The target is a signal-transduction protein from Archaeoglobi that contains cAMP-binding and CBS domains, and the sequence used here may cover only part of it.

Target sequence: MPHNIPVKEIMTREVCTASLEDSLLNASRKMLECGVGSIVVLDNGNPVGIVTEKDILEKVVSRNKTPSEVLLKDIMTTPLIVINPMTSLREAAQIMLKKGIRRLPIVNENRLVGIITDNDILSVSLDLIESNEIKNYKMLLRESEYEDVRFGKCEKCGKFYDNLVEYNGLKLCEDCAELNEG

The binder is a nanobody of 123 residues. Both chains are numbered sequentially, without an antibody numbering scheme.

Starting nanobody: QVQLVESGGGLVQAGGSLRLSCAASGRTSSLGVMAWFRQAPGKEREFVAAVSFLGNTDYADSVKGRFTISRDNAKNTVFLQMNSLKPEDTAVYYCAADLAASIFPDADYYDYWGQGTQVTVSS

Predicted starting complex, target first:
């Protein structure tokens, strides 16, 4: 893993959710609208489970059940495995591997605040490798703890960097900051 | 990585009380869940209680009402207040922890373990 960065720095904050009493039909439509392969199930605002494409296949489609007659509470994966926002990317990846899961909801004070996937971790790692190969490698070899680096998402190009600069109130990567000169 | 160190065990008469502590070191962020398990001679390790970073708790039926688990998230320390102790509570008590915040009573769920502290309850 390239960094001990907390998941809160890269997590998806707009989590696709549904309630216990929602039908699978409605939840499936919402999953398509959100563009996701899973949906987090809430009970009065509290995350209690998750419904995945695998759950739908195994518990509904292969059982010849009608989606409009299936409630999420009856097919969701529970108990839900969650992490706190300060969990590092490395730790999140270790949890996914050991527990055999690909998605981790992130909870703060009993509230769902985000979700992170194995693909999210891979995407950030790839961006950092491509943009900061020597610097990132040296930091990993010399430091075992996260340093005070300006990590984040460039507000212009949308990729993750560990060397953001502030330019006219925007957090930009070096390349985007240079393009704004003139 | 993470080291768990238990303290507070010992010998106590039935009806008495003990308070166990477990401190975690070697980690800069809070552990997701911290738990206590116990193992009596000749028996399998069994779940006692757990508390998540979020404040959720769970207890084995055999200790409900008598034991109280709590944690200090800032210090990554978990406590087990054991009241109204019975001879059947005699065991080695192990501190366990995991990075995920979910509570599971299965010992195989937890990645980190202490070496244990002996609790002996005399009749």
């Amino acid at each position: 893993m390239p960094h001990n960065i907390p998941v809160k720095e890269i997590m998806t904050r707009e989590v696709c959710t549904a309630s216990l009493e929602d039908s699978l039909l409605n939840a499936s439509r919402k999953m398509l609208e959100c563009g996701v392969g899973s949906i987090v199930v809430l009970d009065n605002g509290n995350p209690v489970g998750i419904v995945t494409e695998k759950d739908i296949l195994e518990k509904v489609v292969s059982r010849n059940k009608t989606p409009s007659e299936v409630l999420l509470k009856d097919i969701m994966t529970t108990p839900l495995i969650v992490i706190n926002p300060m969990t590092s990317l490395r730790e999140a990846a270790q949890i996914m591997l050991k527990k055999g899961i690909r998605r981790l909801p992130i909870v703060n004070e009993n509230r769902l605040v985000g979700i992170i996937t194995d693909n999210d971790i891979l995407s950030v790692s790839l961006d950092l490798i491509e943009s900061n190969e020597i610097k990132n490698y040296k930091m990993l070899l010399r430091e075992s703890e996260y340093e005070d680096v300006r990590f984040g998402k460039c507000e212009k190009c949308g990729k993750f960097y560990d060397n953001l600069v502030e330019y006219n109130g925007l957090k930009l990567c070096e390349d985007c900051a240079e393009l704004n000169e003139g | 990585q993470v080291q768990l160190v238990e303290s507070g065990g010992g010998l106590v008469q039935a009806g008495g009380s003990l308070r166990l502590s477990c401190a975690a070191s070697g980690r800069t962020s809070s552990l997701g869940v911290m738990a206590w398990f116990r193992q009596a001679p000749g028996k399998e390790r069994e779940f006692v209680a757990a508390v998540s970073f979020l404040g959720n708790t769970d207890y084995a039926d055999s200790v409900k009402g008598r034991f109280t688990i709590s944690r200090d998230n800032a210090k990554n320390t978990v406590f087990l207040q054991m009241n109204s102790l019975k001879p059947e509570d005699t065991a080695v008590y192990y501190c366990a922890a995991d990075l995920a915040a979910s509570i599971f009573p299965d010992a195989d769920y937890y990645d980190y373990w202490g070496q244990g502290t002996q609790v002996t309850v005399s009749s």

The site on the target includes a loop from Pro79 to Asn84, a helical face carrying Glu91, Gln94, Ile95, Lys98 and Lys99, and a neighbouring patch around Val107 and Asn110. All structures here are models, and every effect on binding is calculated rather than measured. Each variant is compared with the working design, the best one so far.

## Variant 1: A100M

What does methionine do in place of the binder's Ala100, in CDR3? Predicted binding is reduced. Alanine lies at the edge of contact with the target's Ile81, Val82, Ile83, Ile95 and Lys99. With methionine, the complex cannot be modelled reliably, so crowding is only a possible explanation. The starting nanobody remains the working design.

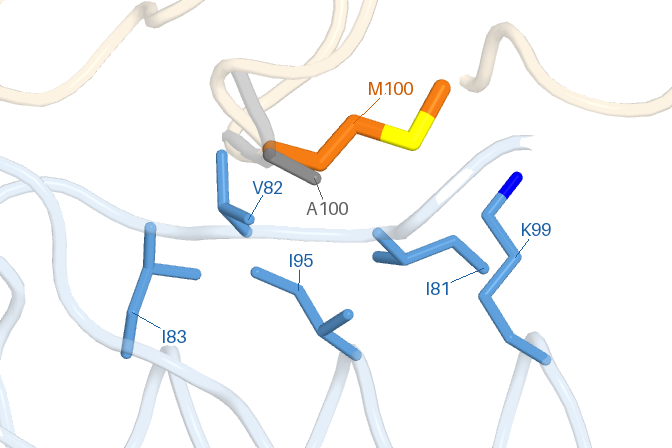
A100M near target Ile81, Val82, Ile83, Ile95 and Lys99, with the old side chain in gray, the new one in orange and target residues in blue. Here and below, any dashes link polar atoms that lie close in one sampled model; the discussion ignores those that don't recur across predictions.

## Variant 2: F104I

How does the binder respond when Phe104, in CDR3, becomes isoleucine? Predicted binding is improved. Phenylalanine rests against the target's Pro79 and Ile81, whereas isoleucine keeps only Pro79. The binder's Arg27 also loses its salt bridge to target Glu91. These losses do not explain the gain, though a more compact hydrophobic side chain may let the loop settle better. F104I enters the working design.

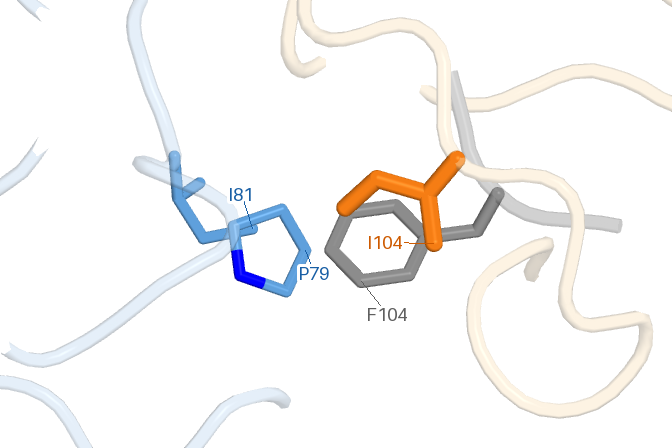
F104I beside target Pro79 and Ile81.

## Variant 3: I104A

What happens with alanine at the same position? Predicted binding is sharply reduced. Isoleucine leans on the target's Pro79, while the alanine variant has no dependable binding pose. A methyl group probably offers too little nonpolar surface to cover the proline ring. Ile104 stays.

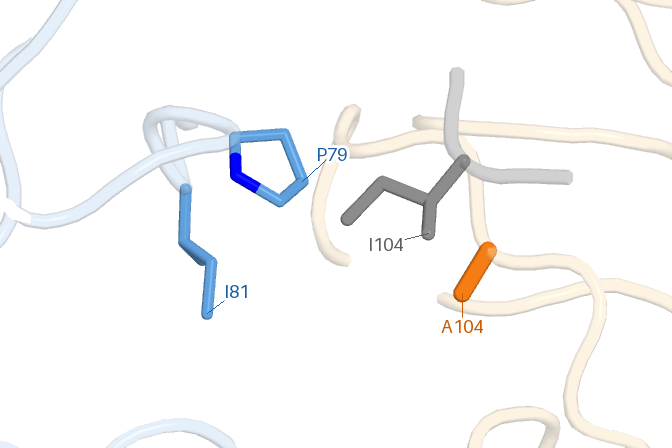
I104A beside target Pro79 and Ile81.

## Variant 4: S29A

What follows from changing the binder's Ser29, in CDR1, to alanine? The substitution reduces predicted binding. In the working design, serine donates a hydrogen bond to the target's Glu91. Alanine has no hydroxyl and only grazes target Asn84. The salt bridge from binder Arg27 to Glu91 returns, but apparently does not compensate. Ser29 is retained.

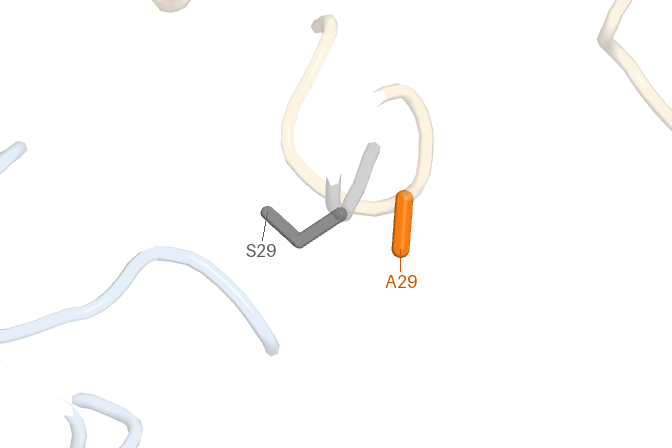
S29A, with the old binder laid onto the new pose and no target residue near enough to be drawn.

## Variant 5: A100M

How does A100M fare in a binder that carries Ile104? This time predicted binding is improved. Alanine contacts the target's Ile95, while methionine lies against Ile81 and Lys99. Its flexible, nonpolar side chain suits both isoleucine and the hydrocarbon stem of lysine. The binder's Tyr109 also trades its packing against Lys99 for contact with target Pro79.

Only position 104 distinguishes this variant from variant 1, so the effect of methionine depends on its surroundings. Perhaps removing phenylalanine from Ile81 leaves room for it. A100M is carried forward.

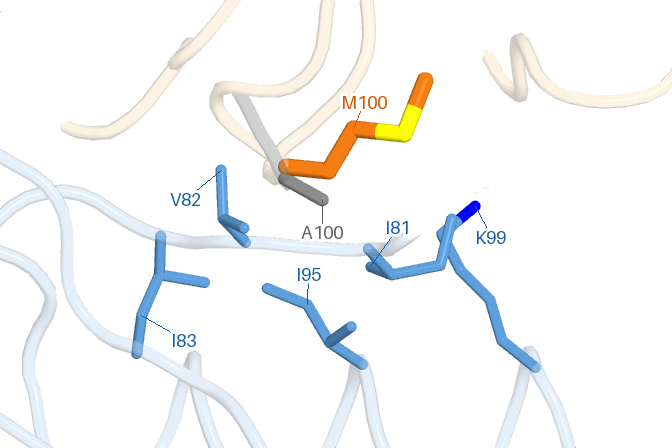
A100M among target Ile81, Val82, Ile83, Ile95 and Lys99.

## Variant 6: I104V

What is the effect of shortening the binder's Ile104 to valine? Predicted binding is reduced. Both side chains touch the target's Pro79, so the contact pattern alone does not account for the difference. Valine is one carbon smaller and may cover the ring less fully. The working design keeps isoleucine.

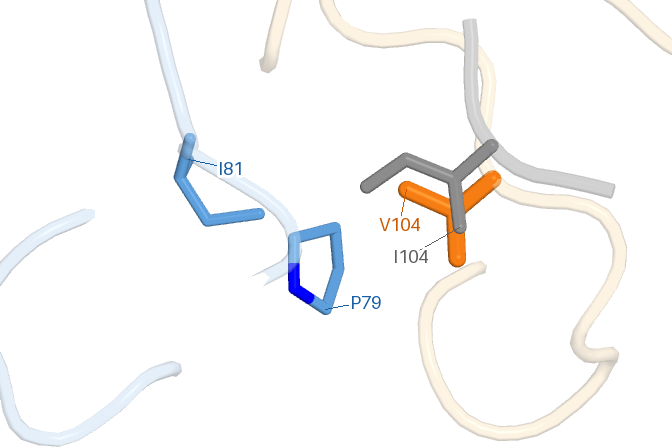
I104V beside target Pro79 and Ile81.

## Variant 7: L54N

What does polar asparagine do in place of the binder's Leu54, in CDR2? Predicted binding is essentially unchanged. Leucine sits against the target's Asn108, while asparagine only skims Asn84, Val107, Asn108 and Glu109. The leucine contact therefore seems to contribute little in this largely polar patch. With no gain, Leu54 stays.

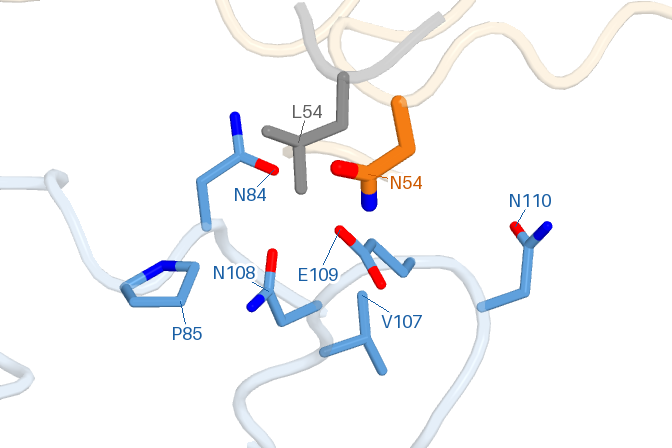
L54N near target Asn84, Pro85 and Val107 to Asn110.

## Variant 8: N56S

How does serine compare with the binder's Asn56, also in CDR2? It leaves predicted binding about the same. Asparagine forms a hydrogen bond with the target's Asn110, which the shorter serine scarcely reaches. Such a bond may be worth little if water can satisfy the same groups. The substitution is not adopted.

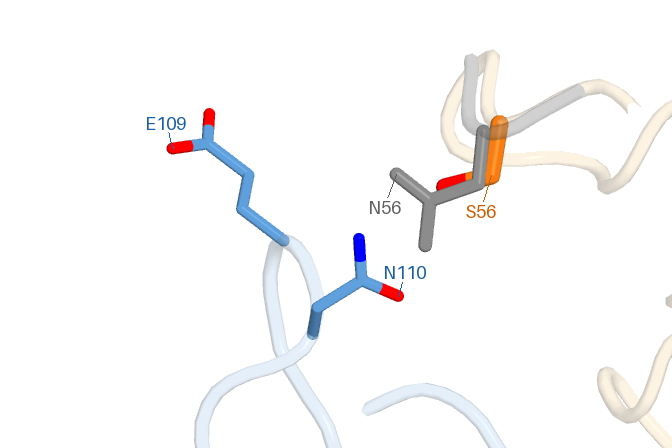
N56S near target Glu109 and Asn110.

## Variant 9: I104T

What if the binder's Ile104 becomes threonine? Predicted binding is greatly reduced. Isoleucine contacts the target's Pro79, but the threonine variant cannot be placed on the target with confidence. Threonine resembles valine in shape, with a hydroxyl replacing a methyl, so its larger penalty suggests that polarity matters here as well as size. Ile104 is kept.

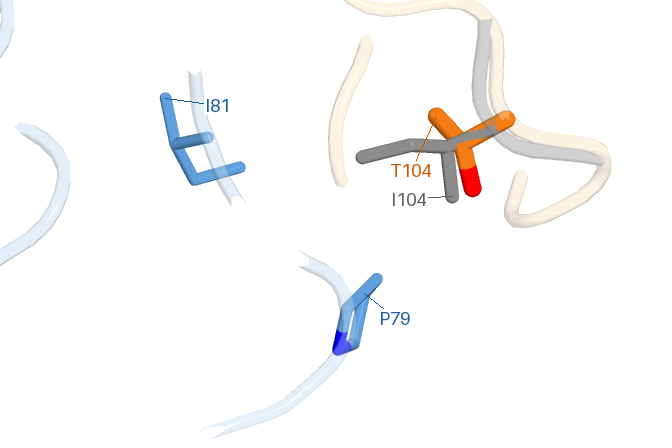
I104T near target Pro79 and Ile81, with the variant laid onto the earlier design's pose.

## Variant 10: L54V

How does valine perform at binder position 54? Predicted binding is about level with the working design. Leucine's contact with the target's Asn108 gives way to a faint touch on Glu109. Together with L54N, this suggests a position that tolerates changes in both size and polarity. Leucine remains.

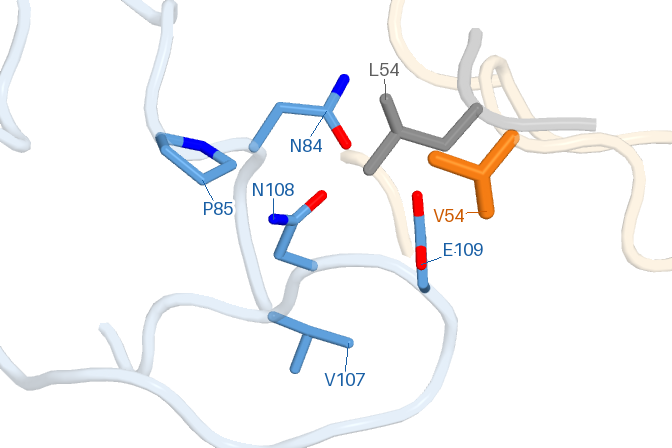
L54V near target Asn84, Pro85, Val107, Asn108 and Glu109.

## Variant 11: S102I

What comes of replacing the binder's Ser102, in CDR3, with isoleucine? Predicted binding is strongly reduced. Serine hydrogen-bonds to the backbone of the target's Leu80 and Val82, and with isoleucine no trustworthy pose emerges. A branched hydrocarbon cannot make those bonds and probably fits poorly so close to the backbone. Ser102 stays.

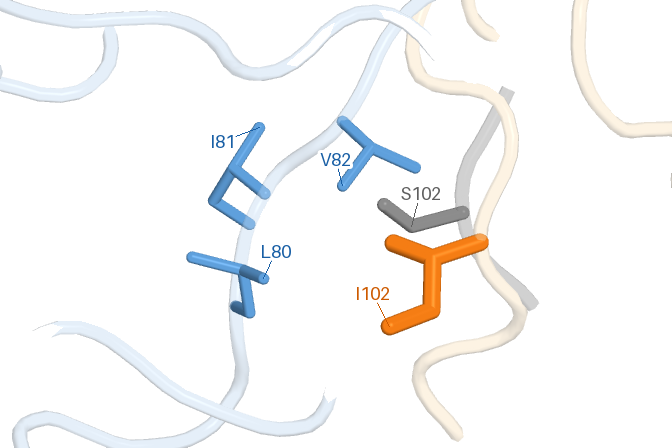
S102I beside target Leu80, Ile81 and Val82.

## Variant 12: L99D

What does aspartate do in place of the binder's Leu99, in CDR3? It reduces predicted binding by a large margin. Leucine nestles against Gln94 and Ile95 on the target helix. Aspartate keeps the Ile95 contact but brings a negative charge close to target Glu91, so repulsion and lost hydrophobic surface are likely causes.

Meanwhile, the binder's Arg27 escapes the like charge of target Arg90 and pairs with Glu91, without rescuing the variant. Leu99 is retained.

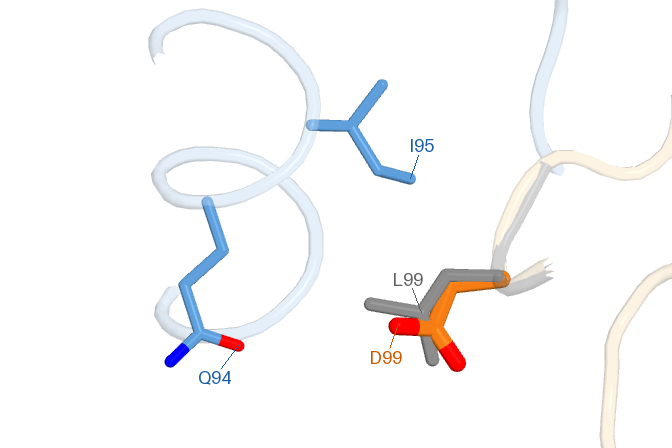
L99D beside target Gln94 and Ile95.

## Variant 13: F53V

What happens when the binder's Phe53, in CDR2, becomes valine? Predicted binding is improved. Phenylalanine only brushes the target's Asn84, whereas valine sits against it. The neighbouring binder residue Leu54 also shifts from target Asn108 to the nonpolar Val107. Removing the bulky ring plausibly lets CDR2 fit more closely. F53V joins the working design.

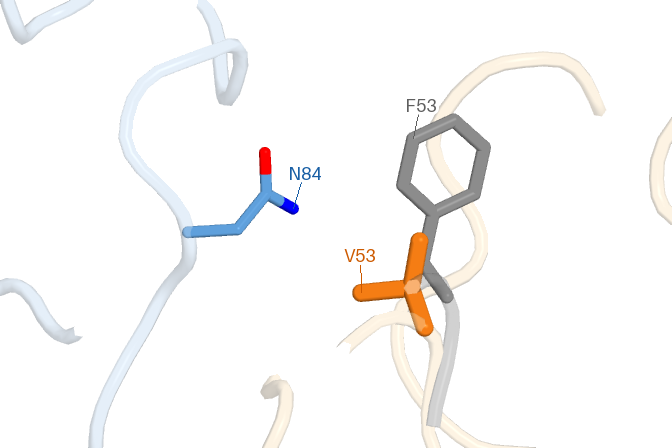
F53V beside target Asn84.

## Variant 14: S102W

How does tryptophan fare in place of the binder's Ser102? Predicted binding is reduced. Serine's hydrogen bonds to the backbone of target Leu80 and Val82 disappear. Tryptophan instead contacts Pro47, Val82, Val107 and Asn110, and hydrogen-bonds to Asn110, while binder Asp111 gains a salt bridge to target Lys99.

However, the binder's Val53 and Leu54 lose their hold on target Asn84, and Leu54 also leaves Val107. The new contacts may explain why tryptophan costs less than isoleucine, but they do not appear to replace what is lost. Serine is kept.

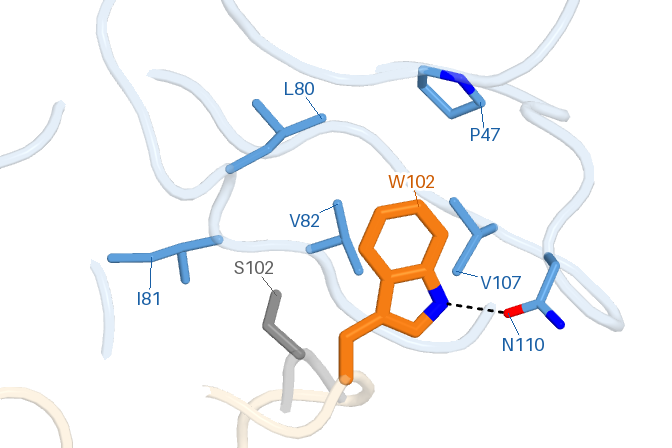
S102W among target Pro47, Leu80, Ile81, Val82, Val107 and Asn110.

## Variant 15: D98E

What is the effect of lengthening the binder's Asp98, in CDR3, to glutamate? Predicted binding is reduced. Both acids form a salt bridge with the target's Lys99, and glutamate also lies along that lysine. However, binder Met100 loses its contact with Lys99, and binder Asn56 loses its hydrogen bond to target Asn110. The extra carbon may disturb the surrounding fit. Asp98 stays.

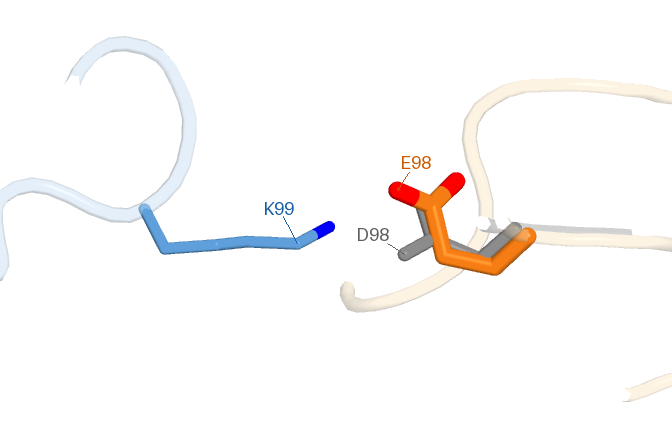
D98E beside target Lys99.

## What this target wants

The best design is variant 13, which combines F53V, A100M and F104I. Its predicted binding is greatly improved over the start, and its interface is modelled with confidence.

Final nanobody: QVQLVESGGGLVQAGGSLRLSCAASGRTSSLGVMAWFRQAPGKEREFVAAVSVLGNTDYADSVKGRFTISRDNAKNTVFLQMNSLKPEDTAVYYCAADLMASIIPDADYYDYWGQGTQVTVSS

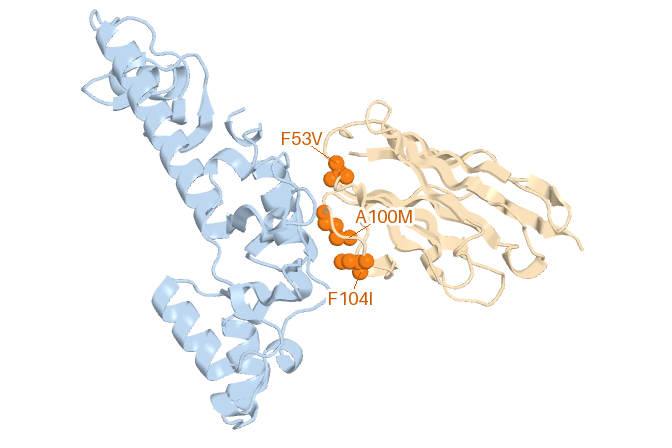
The whole final complex, with the target in pale blue, the binder in pale orange and the side chains that differ from the start as orange spheres.

The predictions favor an interface carried mainly by CDR3. Against the target loop, they favor a small hydrogen-bonding serine at binder position 102 and isoleucine at 104, covering target Pro79. Against the helix, they favor hydrophobic leucine at 99 and the short acid aspartate at 98, paired with target Lys99. Methionine at 100 reaches target Ile81 and Lys99, and helps with Ile104 present but not with Phe104.

In the final model, the binder's Ala101 and Tyr109 add hydrogen bonds through their backbones, Asp111 pairs with target Lys98, and Ser30 bonds to target Glu91, though none of these positions is varied. Outside CDR3, the predictions favor compact valine at 53 and serine over alanine at 29, while 54 and 56 tolerate the substitutions tried.

The changes they disfavor most are a tiny or polar side chain at 104, a branched hydrophobic one at 102, and a negative charge at 99, near the target's Glu91.